Q: The target is a bacterial cupin domain-containing protein: MAQSSFNPDRHKWREVLGEPGLSYKVRHDYTILGYDLAAGTLDMVVRWRGDGGHCPIHRHTSTTTVLVLEGEQHLWDLHPDGTRDEPRVRRAGDYALTVGEALPHLERGGPEGGLAFFGNHSSDGLLYELLDEDLKVITTVTMELLVADWEENAAASRKTTRTCRASRGPASARCRTTTS

The starting minibinder is: MLSDEEDERIARRLIRELFRYLYELLVYRLDDDKKEEIRARLEEIRAEARDLPDDAYRRVQAEARRLAALLAR

Computed backbone of the complex, before any changes:
């Protein structure tokens, strides 16, 4: 029996890349599964690719449930004095509930990546704050923002523009198909 | 009273729009054309906010200043 029935290829993903010049790598994807903005509910999946990419530094301000679907979720709480806690690691099948006002954290997948379901609930539509590397708030992420960002920019599988030459020998002819 | 509710609705709308641009600058590699569009819209937001009561105006302006600073980097 498969460890997860979630099939990433059946979803549209929004790729998140960080601005240049950060001291840490930002790279992850998210997809929205469903939402009801009036009820203050948004369900999504975050995907980490095992490339060392993090979510941007953030602090949850709403109620968030997490269920790890595959791989691992790694989190480091960040403190105002510049220190960080030892990482927490959540593995497939692990559940967690955060009820607002968490510490800022770094978050990424394990060495082989990760998939995690996030159930968000917020009566005012505010979800989390994005912070700079000095832990100062830069902006607030809202449910409306994520829905609009995803609906306008998420990609299904695209016709591939070949990323290597098909006329090369067999060892080098394994062109990768982009499956976004 | 009704004017106060409308002013608050306007302020909330402008602030949430500013949140969107701040988010985009942080999580995407925007080209210069897109940044120019955001700069133009920022000035429109600043102009619109000038009609708000002082407290609401100050809240919108705080976010607008964050966006201006990010665009200047």
């Amino acid at each position: 029996m498969a460890q997860s029935s979630f099939n990433p290829d059946r979803h549209k993903w929004r790729e998140v890349l960080g601005e240049p010049g950060l001291s840490y790598k930002v790279r992850h994807d998210y997809t929205i599964l469903g939402y009801d903005l009036a009820a203050g509910t948004l369900d999504m999946v975050v995907r980490w690719r095992g490339d060392g990419g993090h979510c941007p530094i953030h602090r949850h301000t709403s109620t968030t449930t997490v269920l790890v679907l595959e791989g691992e979720q790694h989190l480091w709480d960040l403190h105002p004095d510049g220190t960080r806690d030892e990482p927490r690691v959540r593995r497939a099948g692990d559940y967690a509930l955060t009820v607002g006002e968490a510490l800022p954290h770094l978050e990424r997948g394990g060495p082989e990546g990760g998939l995690a379901f996030f159930g968000n609930h917020s009566s005012d539509g505010l979800l989390y704050e994005l912070l700079d590397e000095d832990l100062k708030v830069i902006t607030t992420v809202t449910m409306e923002l994520l829905v609009a960002d995803w609906e306008e920019n998420a990609a299904a599988s695209r016709k591939t523009t070949r990323t290597c030459r098909a006329s090369r020998g067999p060892a080098s002819a394994r062109c990768r198909t982009t499956t976004s | 009273m009704l004017s106060d509710e409308e002013d608050e609705r306007i302020a909330r709308r402008l602030i949430r729009e500013l949140f969107r641009y701040l988010y985009e600058l942080l999580v995407y590699r925007l080209d210069d054309d897109k940044k120019e569009e955001i700069r133009a819209r920022l000035e429109e937001i600043r102009a619109e906010a000038r009609d708000l009561p002082d407290d609401a105006y100050r809240r919108v302006q705080a976010e607008a200043r964050r966006l201006a600073a990010l665009l200047a980097r």

A: Every structure and outcome here is a model's prediction, not a laboratory measurement.

Q: The first step changes binder arginine 20 to methionine, valine 27 to isoleucine and arginine 29 to tryptophan. On the target, Arg20 pairs with Glu152, Val27 touches Val16, and Arg29 hydrogen-bonds to Gly18's backbone. Would this variant be predicted to beat the start?

A: Probably not; it would fall short. Ile27 reaches target Pro56, but the pose shifts, and the lost salt bridge and Gly18 bond from the arginines may outweigh that gain.

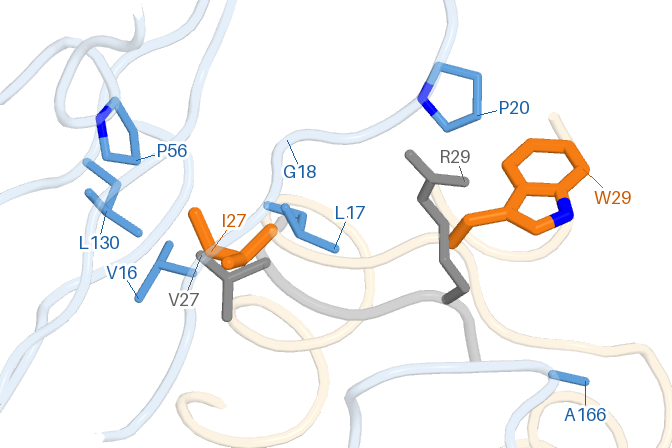
Valine 27 to isoleucine and arginine 29 to tryptophan near target Val16, Pro20 and Pro56, with old side chains gray, new ones orange and target residues blue. In every panel, a dashed line is a polar contact in that particular model; the text follows the consensus of the predictions, so the two can differ.

Q: Next come glutamate 17 to serine, phenylalanine 19 to glutamine, glutamate 24 to aspartate and valine 27 to histidine. Neither glutamate has a steady contact; Phe19 rests on target Thr140 and Thr142, Val27 on Val16. Is predicted recognition compromised?

A: No, it improves, and this becomes the incumbent. His27 spans target Val16, Pro56 and Leu130, and binder Arg20 adds a salt bridge to target Asp149. These gains may offset Gln19's fainter contact and Asp24's like charge near Asp149.

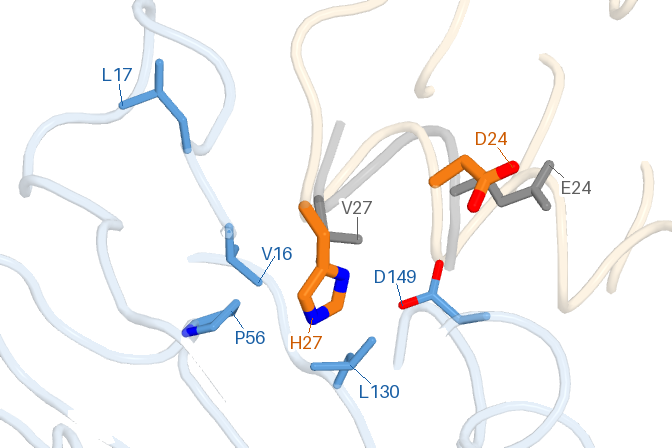
Valine 27 to histidine and glutamate 24 to aspartate, with target Val16, Pro56, Leu130 and Asp149.

Q: Take leucine 22 to isoleucine, tyrosine 23 to serine, histidine 27 to tryptophan and arginine 66 to methionine. These positions touch, respectively, target Thr139, the Leu145 region, the Val16 patch and Ile138. Is predicted binding weaker?

A: Yes, far weaker, with no reliable placement. Serine may leave a hydrophobic surface uncovered and tryptophan may crowd its site, but the causes cannot be separated.

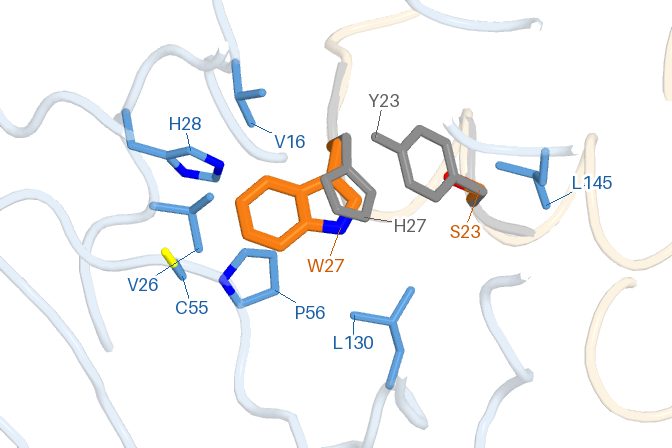
Histidine 27 to tryptophan and tyrosine 23 to serine, overlaid on the incumbent's pose near target Val16, Pro56 and Leu145.

Q: Suppose glutamine 19 goes to lysine, tyrosine 23 to phenylalanine and tyrosine 28 to leucine. Gln19 grazes target Thr140, both tyrosines hydrogen-bond to Asp149, and Tyr28 also contacts Arg14 and Val16. Would the model prefer this?

A: No, it falls far short. Lys19 bonds to target Thr140 and Phe23 keeps its packing, but Leu28 touches only Arg14. Losing Tyr23's hydroxyl, the ring at 28, or both could be responsible.

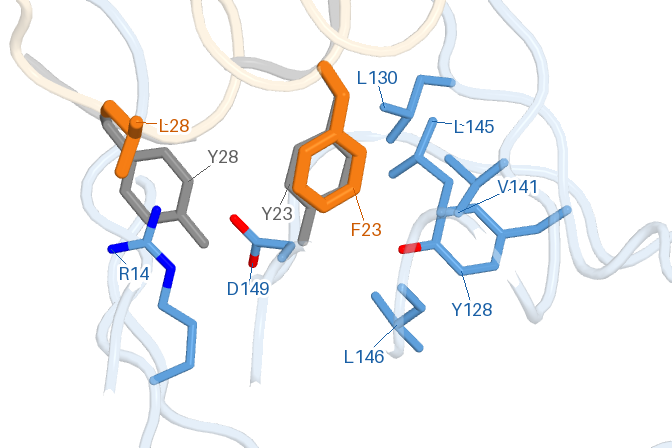
Tyrosine 23 to phenylalanine and tyrosine 28 to leucine, with target Arg14, Leu145 and Asp149.

Q: What about leucine 22 to asparagine, tyrosine 28 to histidine and arginine 29 to valine? Leu22 meets target Thr139, Tyr28 covers Arg14 and Val16, and Arg29 lies along Leu17 and Pro20. Does modelled recognition suffer?

A: Yes, severely. His28 hydrogen-bonds to target Arg14, Asp149 and Asn153 but leaves Val16, while Val29 has no lasting contact. Extra polar bonds apparently cannot replace that packing.

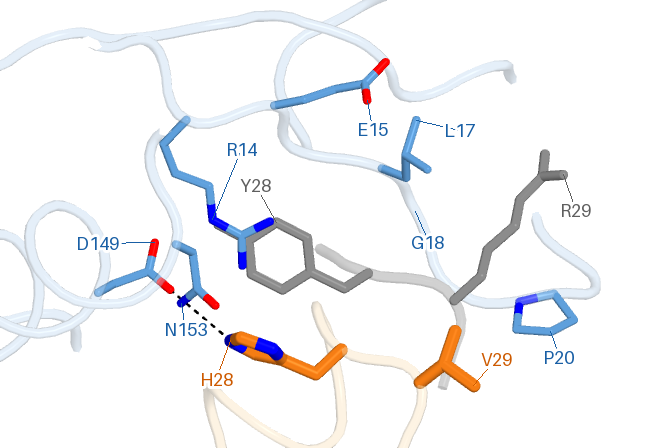
Tyrosine 28 to histidine and arginine 29 to valine, with target Arg14, Pro20 and Asn153.

Q: Now histidine 27 to phenylalanine, arginine 29 to tryptophan and arginine 66 to methionine, at the target's Val16 patch, Pro20 loop and Ile138 respectively. Is the binder expected to weaken?

A: Yes, greatly. Both new rings still pack, but position 27 loses its backbone bond to target Leu17, binder Tyr28 slips off Val16, and Met66 only brushes Ile138. The bulkier rings may unseat the binder's loop.

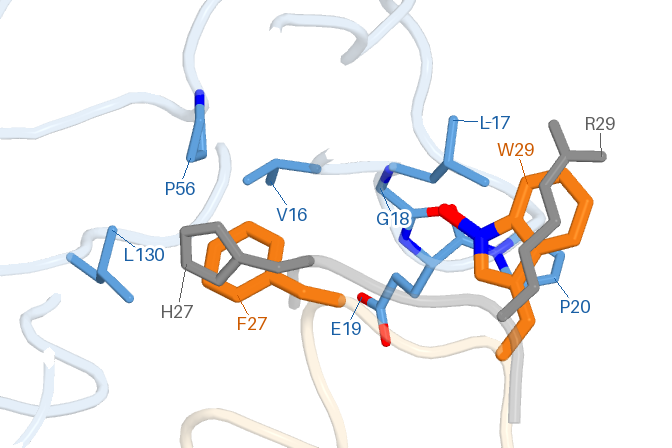
Histidine 27 to phenylalanine and arginine 29 to tryptophan, with target Val16, Leu17 and Pro20.

Q: Consider arginine 16 to lysine, glutamine 19 to threonine and arginine 20 to methionine. Arg16 grazes target Glu144, Gln19 grazes Leu145, and Arg20 bridges Asp149 and Glu152. Would this be predicted to beat the incumbent?

A: No, it would trail badly. Lys16 pairs with target Glu144 and Thr19 packs against Leu145, but Met20 forfeits both salt bridges, and binder Tyr23 loses its Asp149 bond. This acidic patch probably needs a positive partner.

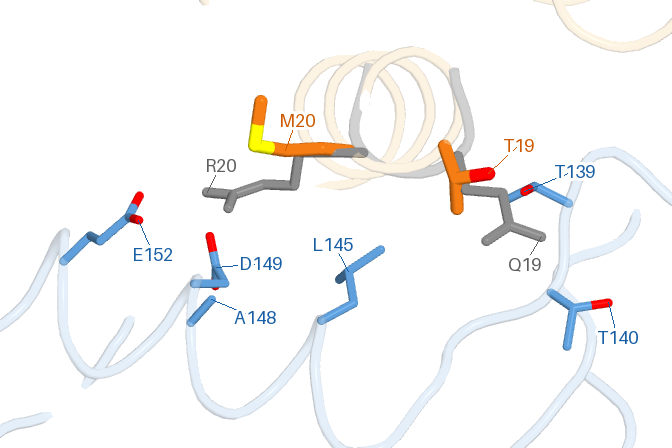
Arginine 20 to methionine and glutamine 19 to threonine, with target Leu145, Asp149 and Glu152.

Q: The next step is leucine 22 to methionine, tyrosine 28 to tryptophan and arginine 66 to glutamate. Leu22 touches target Thr139, Tyr28 touches Arg14, Val16 and Asp149, and Arg66 touches Ile138. Is computed recognition compromised?

A: Yes. Met22 keeps its contact, but Trp28 trades target Val16 and Asp149 for Asn153, and Glu66 hardly reaches Ile138. The larger ring may fit less well.

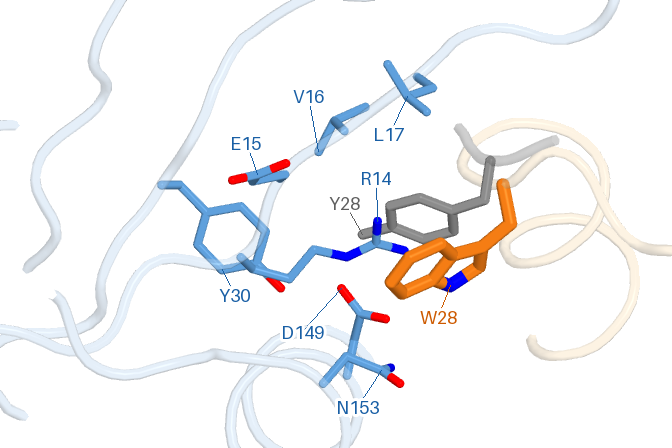
Tyrosine 28 to tryptophan, with target Arg14, Val16 and Asn153.

Q: Then leucine 22 to aspartate, tyrosine 23 to phenylalanine, leucine 25 to aspartate and arginine 66 to alanine. Their current target partners include Thr139, Asp149, Glu19 (faintly) and Ile138. Is predicted binding weaker?

A: Yes, much weaker, and the model settles on no pose. Two new carboxylates facing an already acidic surface are a plausible cause.

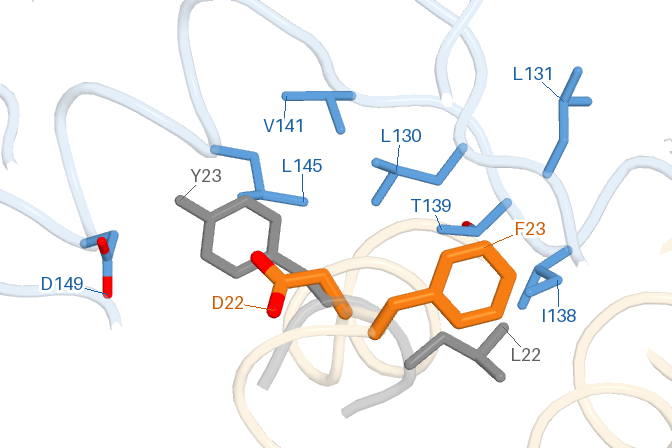
Tyrosine 23 to phenylalanine and leucine 22 to aspartate, overlaid on the incumbent's pose near target Thr139, Leu145 and Asp149.

Q: Here is a single replacement, tyrosine 28 to phenylalanine. Tyr28 hydrogen-bonds to target Arg14 and Asp149 and packs against both and Val16. Would the variant be expected to win?

A: Most likely, yes, by a wide margin, and it becomes the incumbent. Phe28 stays on target Arg14 and Val16, while binder Arg29 gains contact with Gly18 and Glu19. The ring seems to be what counts; the hydroxyl's bonds may not repay the cost of shedding water.

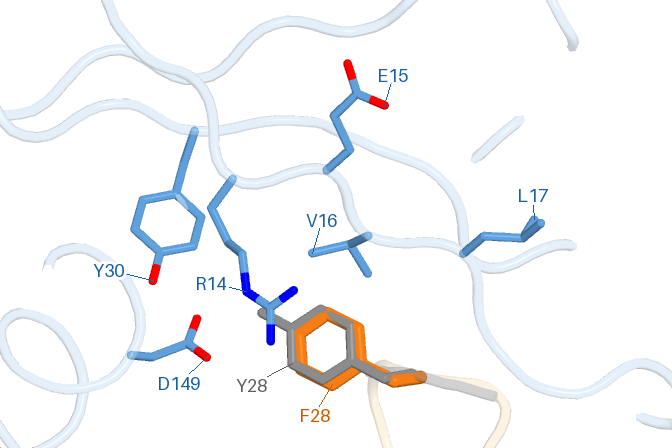
Tyrosine 28 to phenylalanine, with target Arg14, Val16 and Asp149.

Q: Take arginine 16 to glutamate, arginine 20 to leucine, leucine 26 to isoleucine and arginine 66 to phenylalanine. Arg16 and Arg20 face the target's acidic helix, Leu26 touches Leu130 and Ile138, and Arg66 touches Ile138. Does predicted recognition suffer?

A: Yes, heavily; no trustworthy complex emerges. Removing Arg20's salt bridges while putting a negative charge near target Glu144 probably contributes.

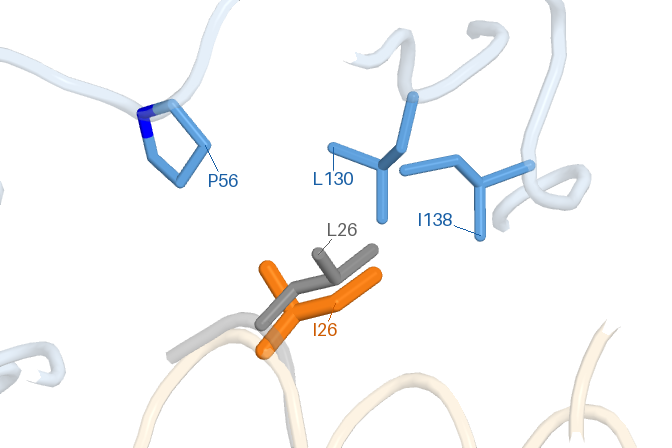
Leucine 26 to isoleucine, overlaid on the incumbent's pose beside target Pro56, Leu130 and Ile138.

Q: Next are glutamate 8 to arginine, glutamate 63 to tyrosine and arginine 66 to asparagine. Glu8 has no steady partner, Glu63 hydrogen-bonds to target Thr139, and Arg66 rests on Ile138. Is modelled binding weaker?

A: No, stronger, and all three carry forward in the new incumbent. Tyr63 packs against target Thr139, and Asn66 keeps the Ile138 contact while bonding to its backbone. An amide plausibly suits that strand edge. Arg8 makes no lasting contact, and no replacement earns the credit alone.

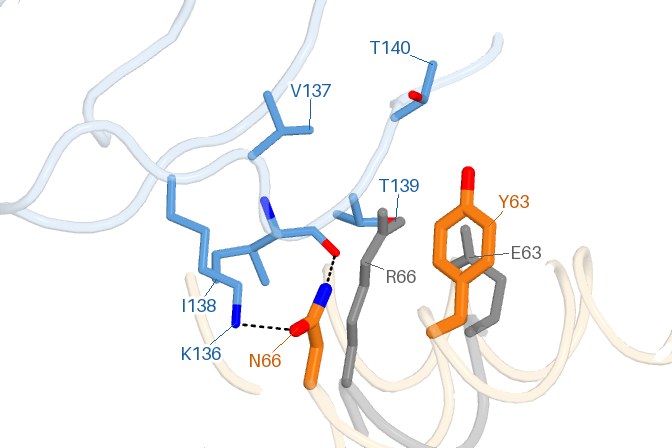
Arginine 66 to asparagine and glutamate 63 to tyrosine, with target Ile138 and Thr139.

Q: Suppose arginine 16 goes to histidine, tyrosine 23 to isoleucine and leucine 26 to methionine. Arg16 now pairs with target Glu144, Tyr23 spans Val141, Leu145, Leu146 and Asp149, and Leu26 touches Leu130 and Ile138. Would the model favor this?

A: Probably not; it falls short. His16 swaps the salt bridge for target Leu145, Ile23 keeps only Val141 and Leu145, and Met26 leaves Ile138. Binder Arg20 also loses Asp149, so the helix probably grips less well.

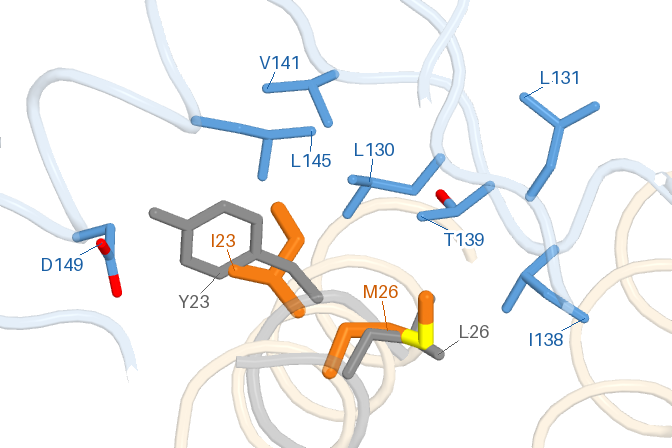
Tyrosine 23 to isoleucine and leucine 26 to methionine, with target Leu130, Ile138, Val141 and Leu145.

Q: What about glutamine 19 to arginine, phenylalanine 28 to tyrosine and tyrosine 63 to leucine? Gln19 skims the target around Thr140, Phe28 covers Arg14 and Val16, and Tyr63 covers Thr139. Is predicted recognition compromised?

A: No, it is about even, and the incumbent stays. Tyr28 restores its bonds to target Arg14 and Asp149, Leu63 still meets Thr139, and Arg19 remains peripheral. The contacts don't explain the tie; phenylalanine's earlier advantage may depend on context or be offset here.

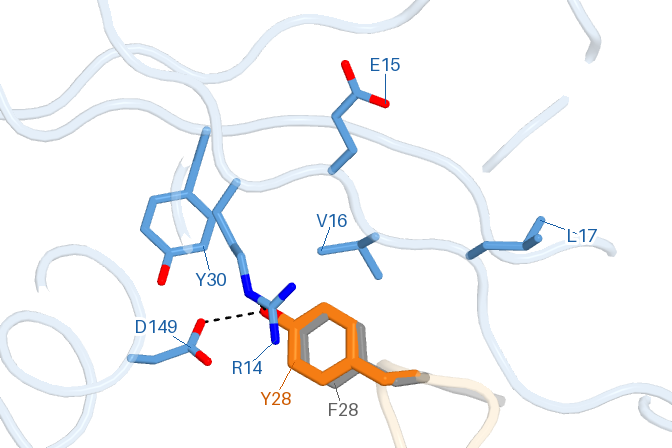
Phenylalanine 28 to tyrosine, with target Arg14, Val16 and Asp149.

Q: Consider arginine 16 to isoleucine, histidine 27 to serine, tyrosine 63 to phenylalanine and asparagine 66 to histidine. These positions engage target Glu144, the Val16 patch, Thr139 and Ile138. Is binding expected to weaken?

A: Yes, sharply. His66 preserves asparagine's contacts, but Ile16 loses the salt bridge and Phe63 only skims the target. Ser27 keeps its backbone bonds without any packing, suggesting that this site needs filling.

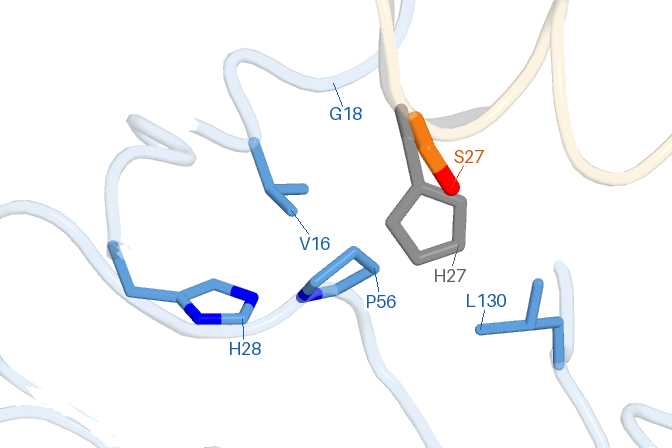
Histidine 27 to serine, with target Val16, Pro56 and Leu130.

Q: Which design is best overall?

A: The incumbent from step twelve, which also carries the replacements from steps two and ten, is predicted to bind far better than the start: MLSDEEDRRIARRLIRSLQRYLYDLLHFRLDDDKKEEIRARLEEIRAEARDLPDDAYRRVQAYARNLAALLAR

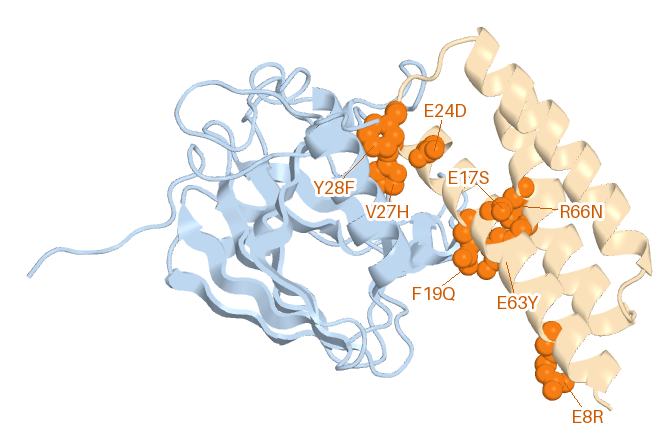
The final complex, with the target pale blue, the binder pale orange and side chains differing from the start as orange spheres.

Q: What does this target want from a binder?

A: The predictions favor arginines at binder positions 16 and 20, facing target Glu144, Asp149 and Glu152. They favor Tyr23 across the target's Val141, Leu145 and Leu146, bonded to Asp149, and leucines at 22 and 26 against Thr139, Leu130 and Ile138.

Where the binder's first helix ends, they favor His27 filling the target's Val16, Pro56 and Leu130 patch while bonding backbone to backbone, a phenyl ring at 28 over Arg14 and Val16, and Arg29 along the Pro20 loop. On its third helix, they favor packing at 63 against target Thr139 and a hydrogen-bonding side chain at 66 beside Ile138.

They disfavor losing the charge at 20, shrinking 23, putting acids at 16, 22 or 25, and making 27 tiny or bulkier. Only phenylalanine at 28 is tested alone, so the other preferences are inferences from grouped replacements.